# A minibinder against sortase

The target is a sortase, a member of the bacterial enzyme family that attaches surface proteins to the cell wall. Its site combines a strand surface bearing small and aliphatic side chains, a helical edge and several surrounding loops. The binder has 71 residues, arranged as an N-terminal loop and three helices. All structures and binding effects here are model predictions, and experiments might show otherwise.

Target sequence: MPARLSVSSVGIDGEQVVAMGTNAQGQIYPPPRTTMWYDKSAQLGTDGRTVIAGHVTYDGPDEFYDLDQVGVGAPINITCTDGRRLTYTVTNKRSELKTKVTTDQQVWGGSSSPVLVLITCDKNSPVVGQHHLNNYLVWATPA

Starting binder: GKYPPPHDSVVYPELIFRFLESPYRGKLLKLIEKLEKIQENGEELTEEEKEEYLDMYDLMVDWYEENYLYQ

Backbone model:
Amino acid sequence: MPARLSVSSVGIDGEQVVAMGTNAQGQIYPPPRTTMWYDKSAQLGTDGRTVIAGHVTYDGPDEFYDLDQVGVGAPINITCTDGRRLTYTVTNKRSELKTKVTTDQQVWGGSSSPVLVLITCDKNSPVVGQHHLNNYLVWATPA
Amino acid sequence: GKYPPPHDSVVYPELIFRFLESPYRGKLLKLIEKLEKIQENGEELTEEEKEEYLDMYDLMVDWYEENYLYQ
């Protein structure tokens, strides 16, 4: 299971990862200053899509505030609870309406190889009430 | 204020997925289409469009709570 996450090119260094499901309203909503592995997604390092989510803001910038600045080709490092270290390379990134992300098979679908998906809000998308309209998504595959 | 401000959820996988099974599916799909066009055109949401979005969010939460939380 993932324990620490780094995307050092954008200043995300050794951030806590906790395993969680959705809240009572069917939403992925990690604690502040923490990222979460969505525990209905694939286990890290297995075939399938492993989804890790973090806030862009939560009373100021949160852990994924600068995730949207990551470049394709950048490394992502994960330290597991058992001490294993895994390295991924960013392959794709985009902004997408949250209302469309739910049915996006590149996020929730199967895969014949391991895929890492990092999800945050898009801080540059419109804000309505307290809601960013878009997610920012980053895909990565084992290095 | 009296309550902490609501903080944005990262993503709504079950909230929206289950709402697509509701009688309100068509209303949501029309709103999604409208939002896509606004973003494609580089436009800002009007106050009416913002209210429409917030009303839809509340409806999705209410539907989920009534039909899945207690089932």

Target residues are always labelled as such; all others belong to the binder.

## The N-terminal loop and helix 1

In trial 1, I16L is predicted to benefit binding. Both side chains rest against target T99 and T102 from helix 1, so leucine's different branching may simply fit this helical edge better. A few contacts elsewhere disappear, including the salt bridge from E14 to target K40. The change is kept.

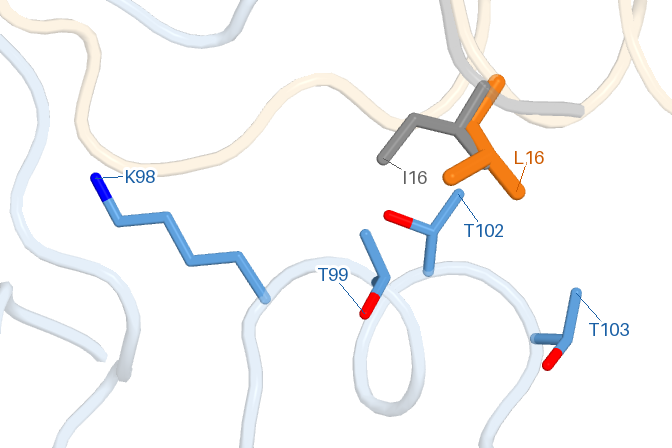
I16L beside target K98, T99, T102 and T103, with the old side chain gray, the new one orange and target residues blue. Dashes in these pictures mark polar contacts in a single prediction; the discussion ignores those that don't recur across predictions.

With P13F and L54E in trial 2, predicted binding grows stronger. The loop proline touches target I28 and W108; phenylalanine keeps both, reaches target T22 and Y38, and adds a backbone hydrogen bond to target T102. On helix 3, E54 stays against target V128 and also meets target G129. An aromatic ring filling a largely hydrophobic patch is a plausible explanation, but neither change is tested alone. Both carry forward.

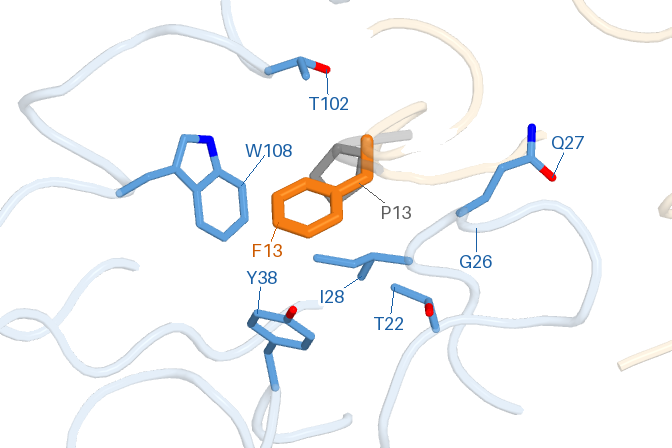
P13F among target T22, I28, Y38, T102 and W108.

Following V10L and Y12T in trial 3, the target is expected to be bound far worse than by the best design so far. V10 normally sits against target P30, H55, I119 and T120, its backbone bonded to target I28 and N135, while Y12 lies on target K98 and T99. The variant cannot be placed reliably. Leucine may overfill the valine's niche, though the threonine could also contribute.

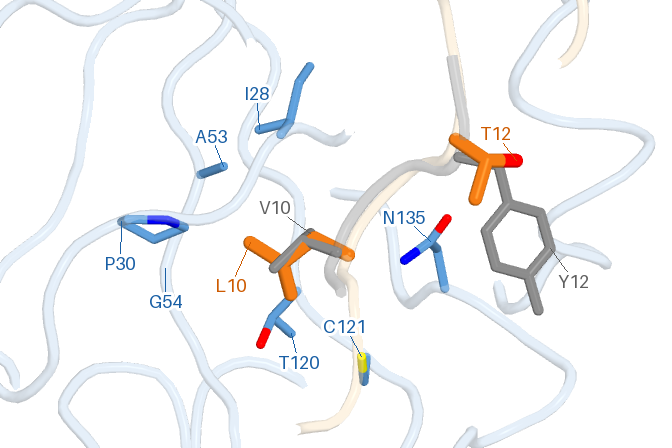
V10L and Y12T, with target I28, P30, T120 and N135.

Trial 4 carries Y12D, which roughly matches the best design so far in modelled binding and is not kept. Aspartate trades the ring's contacts with target K98 and T99 for a hydrogen bond to target Q27. The ring thus seems dispensable, which casts more suspicion on V10L in trial 3.

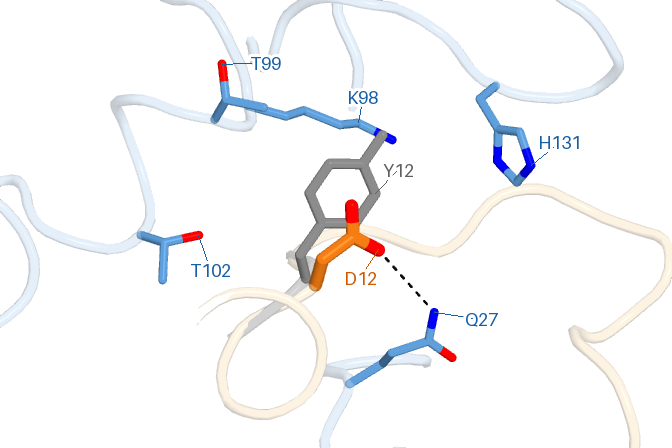
Y12D near target Q27, K98, T99 and H131.

Trial 5 combines V11F and Q39L, and the computed verdict is strongly detrimental. V11 nestles against target I28, W108 and I119; phenylalanine loses the last of these and meets target V101 and T102, suggesting that it cannot settle in the same space. On helix 2, leucine stays on target L97 and reaches target P126, but cannot make glutamine's hydrogen bond to target N134. Either change could be responsible.

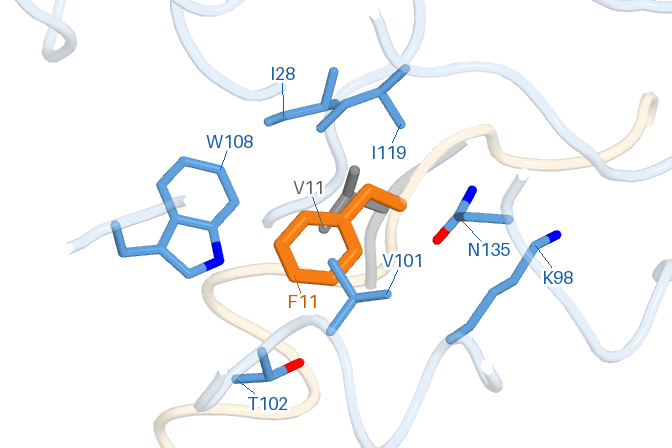
V11F among target I28, V101, T102, W108 and I119.

## Around target H131 and the helical edge

In trial 6, L45F with Y53E is predicted to harm binding. Position 45, in the loop before helix 3, keeps its contact with target L133 and adds target P126. Y53 lies across target V128 and L133, whereas glutamate leaves the valine and hydrogen-bonds to target H131. A charge may suit this nonpolar patch poorly, but the pairing leaves the cause open.

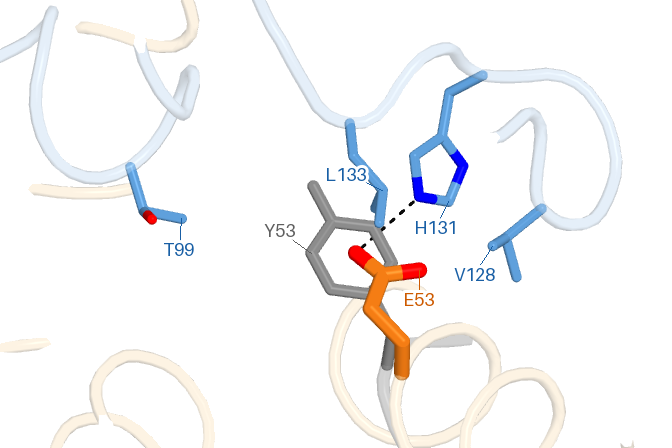
Y53E beside target V128, H131 and L133.

For the S9I variant in trial 7, modelled binding strengthens. Isoleucine preserves serine's contacts with target Q27 and Y29 and the backbone hydrogen bond to target K98. It also reaches target H131, as Y12 now does. The larger side chain probably covers more of the surface between the target's loops. S9I joins the best design so far.

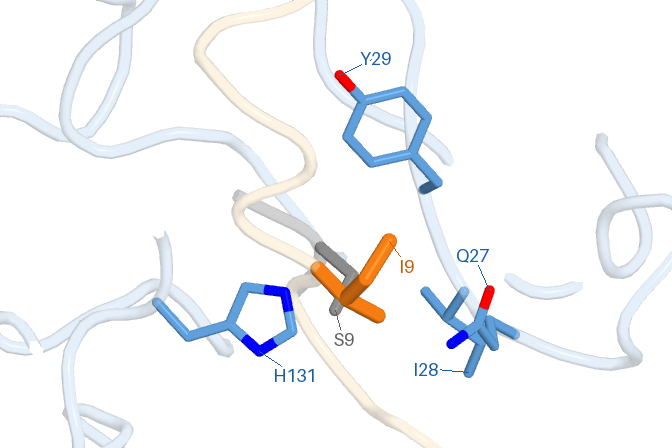
S9I with target Q27, I28, Y29 and H131.

After L20S in trial 8, the target is predicted to be bound less well. This helix 1 leucine only grazes target T103, and serine makes no lasting contact. So small a difference hardly explains the result; leucine may instead support the binder's own helix or core.

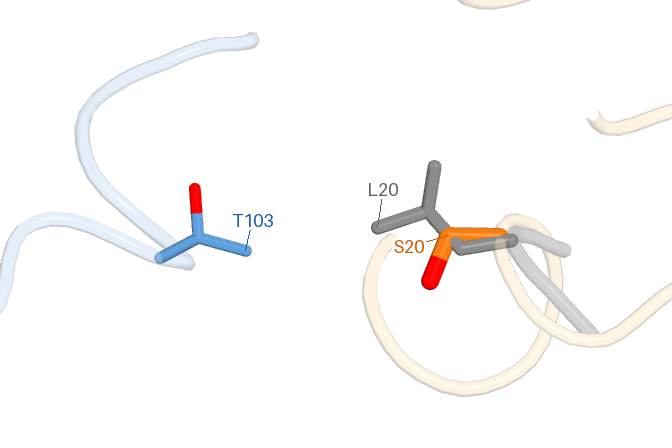
L20S near target T103.

## The N-terminal segment and the target's loops

The binder carrying P6E, in trial 9, performs about as well as the best design so far in predicted binding. Proline has no stable partner, while glutamate forms hydrogen bonds with the backbone of target Y58, D59 and G60. It also brings its negative charge close to target D59, which may cancel the benefit. The proline stays.

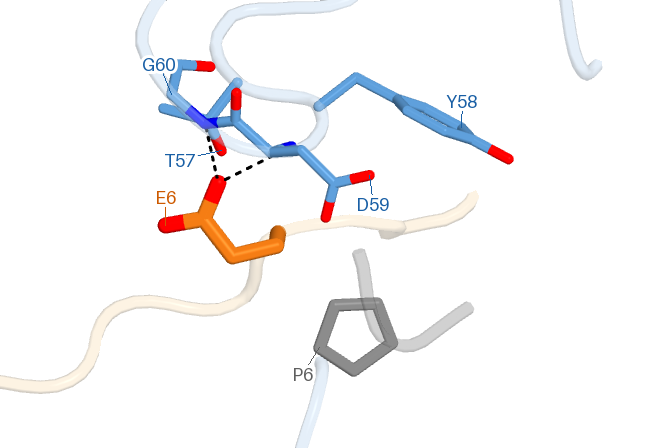
P6E by target T57, Y58, D59 and G60, with the old binder laid onto the new pose.

Trial 10 tests P4N, and the computed effect is negligible. Neither residue holds on to the target, so the position appears to lie outside the working interface, although some contacts shift elsewhere. The change is dropped.

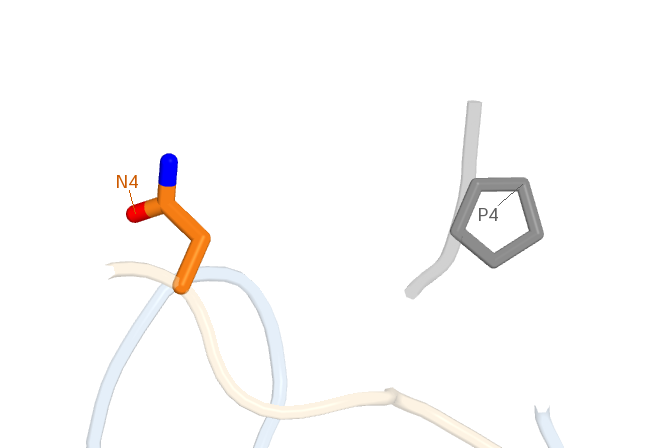
P4N, with the old binder laid onto the new pose and no target residue close enough to draw.

Applied in trial 11, I9K is predicted to be neutral. Lysine touches target Q27, Y29 and H131 just as isoleucine does, and the backbone bond to target K98 survives. Its long carbon chain probably supplies similar coverage despite the charged tip. I9 is retained.

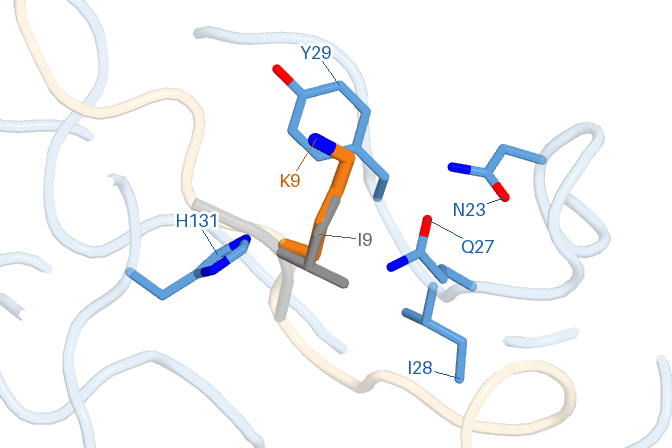
I9K among target N23, Q27, Y29 and H131.

## Helix 3 and the loop before it

With L45F alone in trial 12, predicted binding weakens sharply. Leucine only brushes target V128 and L133, while phenylalanine lies against target P126 and L133. The added contact does not explain the loss; perhaps the ring disturbs how the binder's helices sit together. L45F could therefore account for the decline in trial 6, although that variant lacks S9I.

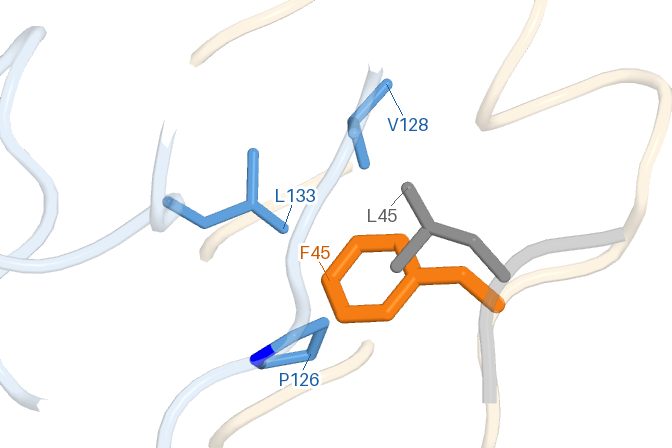
L45F beside target P126, V128 and L133.

Following Y53K in trial 13, the target is expected to be held far more weakly. Tyrosine covers target V128 and L133, and with lysine no dependable binding arrangement emerges. A flexible, charged side chain is probably a poor substitute for a broad ring on this hydrophobic patch.

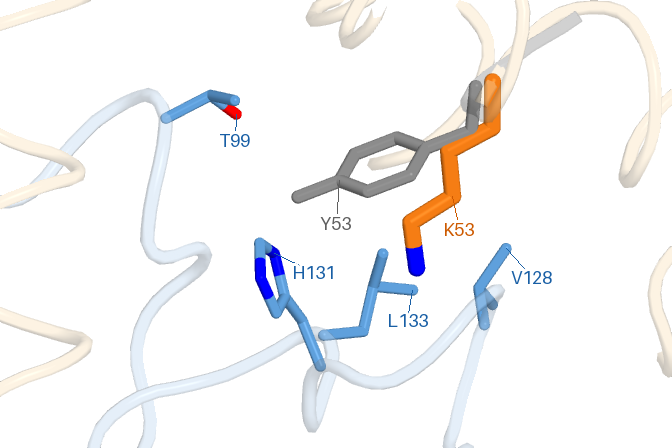
Y53K near target V128, H131 and L133, with the variant laid onto the earlier design's pose.

Trial 14 carries Y57Q, which underperforms the best design so far in modelled binding. Tyrosine spans two target loops, hydrogen-bonding to target Q27 and leaning on target H131. Glutamine loses that bond and merely skims target V128 and H131, so it seems too short to bridge the gap.

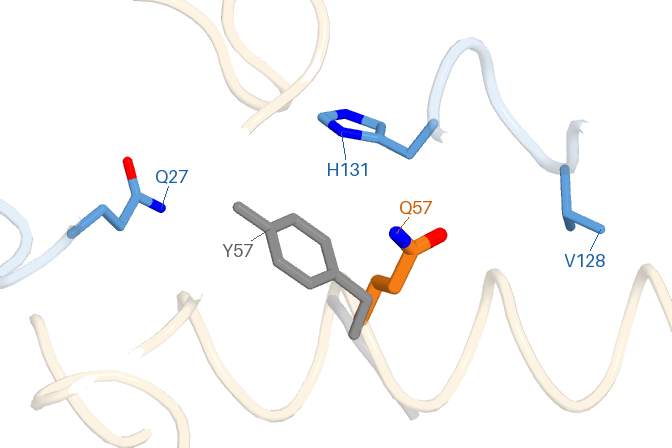
Y57Q with target Q27, V128 and H131.

## Along the N-terminal loop

Trial 15 pairs I9L with V11M, and the prediction is a large loss of binding. Leucine reproduces isoleucine's contacts. Methionine keeps valine's partners, target I28, W108 and I119, but extends to target V101 and T102, as phenylalanine does in trial 5. That shared feature suggests crowding at position 11, though neither trial isolates it.

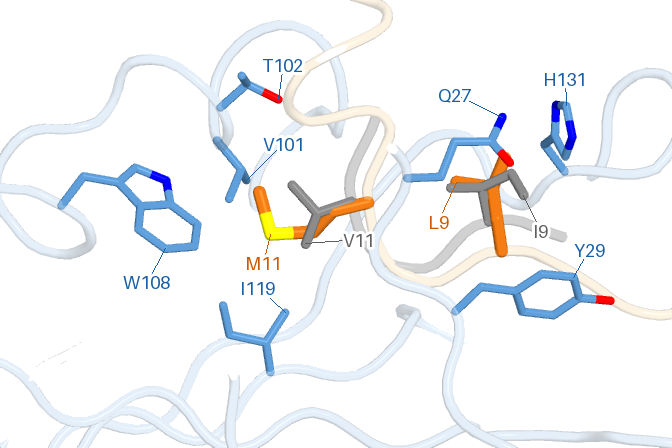
V11M and I9L, with target Q27, Y29, V101, T102, W108 and I119.

In trial 16, V11E with I32Y is predicted to be highly detrimental. V11 occupies a hydrophobic pocket, and I32 on helix 2 rests on target T99 and K100. The variant has no trustworthy placement, so its contacts are unknown. Burying a carboxylate beside target W108 and I119 would probably be costly, but the bulkier tyrosine may also interfere.

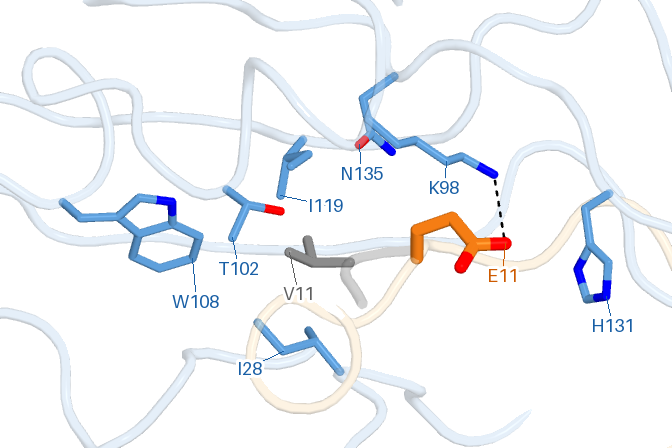
V11E among target I28, K98, W108 and I119.

For the P5F variant in trial 17, computed binding strength falls. Proline has no persistent contact, whereas phenylalanine lies along target T57, D59, G60 and P61. These gains do not account for the decline. Proline's rigidity may help organize the binder's loop, and the rather polar target surface may offer a ring little reward.

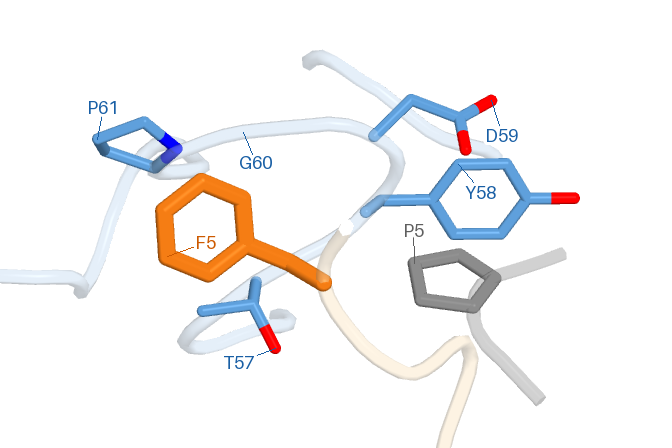
P5F by target T57, D59, G60 and P61, with the old binder laid onto the new pose.

After D8Q and E54Q in trial 18, the target is predicted to be bound less tightly. D8 forms a salt bridge with target K98 and hydrogen-bonds to target H132. Glutamine still bonds to that histidine and adds bonds to target H55 and T57, but the charge pair is gone. Q54 meanwhile loosens its contact with target V128 and G129. The missing salt bridge is a likely cause, though the two effects cannot be separated.

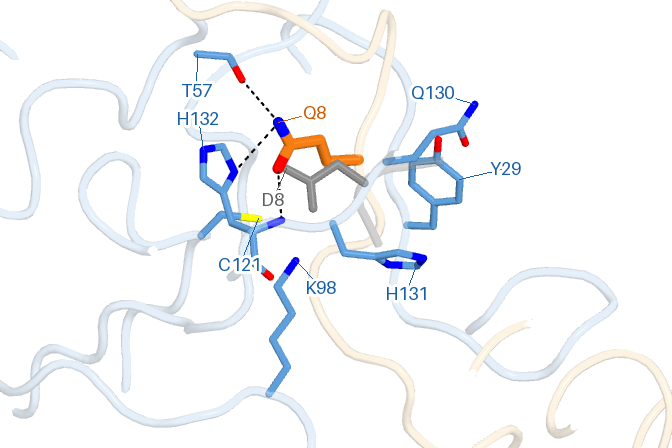
D8Q near target T57, K98, H131 and H132.

Trial 19 carries H7N, which is about level with the best design so far in predicted binding. Histidine touches target Q130, while asparagine moves to target Y58 and hydrogen-bonds to target D59. One set of peripheral contacts apparently replaces another, and H7 stays.

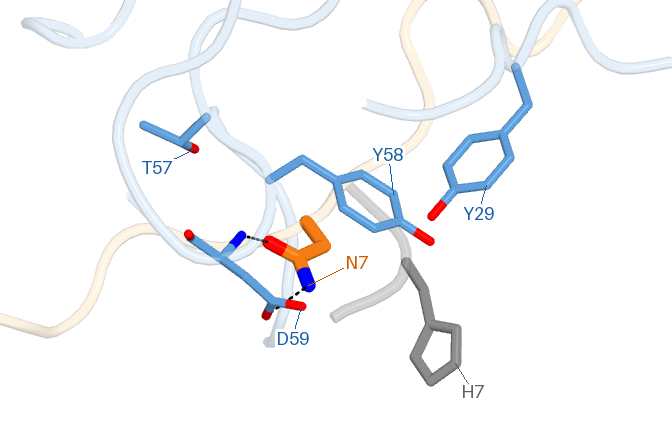
H7N by target Y29, T57, Y58 and D59, with the old binder laid onto the new pose.

## The whole interface

The best design overall comes from trial 7 and carries S9I, P13F, I16L and L54E. It is predicted to bind far better than the starting binder, with a confidently modelled interface.

Final binder: GKYPPPHDIVVYFELLFRFLESPYRGKLLKLIEKLEKIQENGEELTEEEKEEYEDMYDLMVDWYEENYLYQ

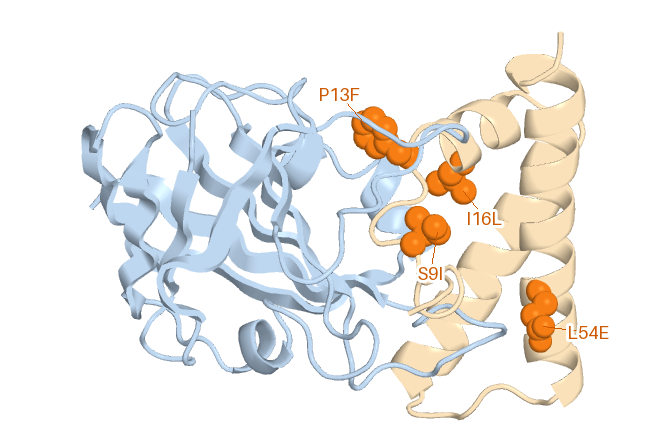
The final complex, with the target pale blue, the binder pale orange and side chains that differ from the start as orange spheres.

The predictions favor a binder whose loop pairs its backbone with target I28 and presents compact hydrophobic side chains at positions 10 and 11. Around these valines, they favor an acid at 8 facing target K98, a side chain with a substantial carbon portion at 9, and phenylalanine at 13 near target Y38 and W108. The evidence for positions 8, 10, 11 and 13, as for glutamate at 54, comes only from paired changes. Beyond the loop, the preferred residues are leucines at 16, 20 and 45, tyrosine at 53 over target V128 and L133, and tyrosine at 57 between target Q27 and H131.

Positions 4, 6 and 7 tolerate the polar replacements tried, and 12 accepts aspartate. The predictions argue against extra bulk at 10, 11 or 45, charge at 11 or 53, and a bulky aromatic in place of P5, even where a substitution adds contacts.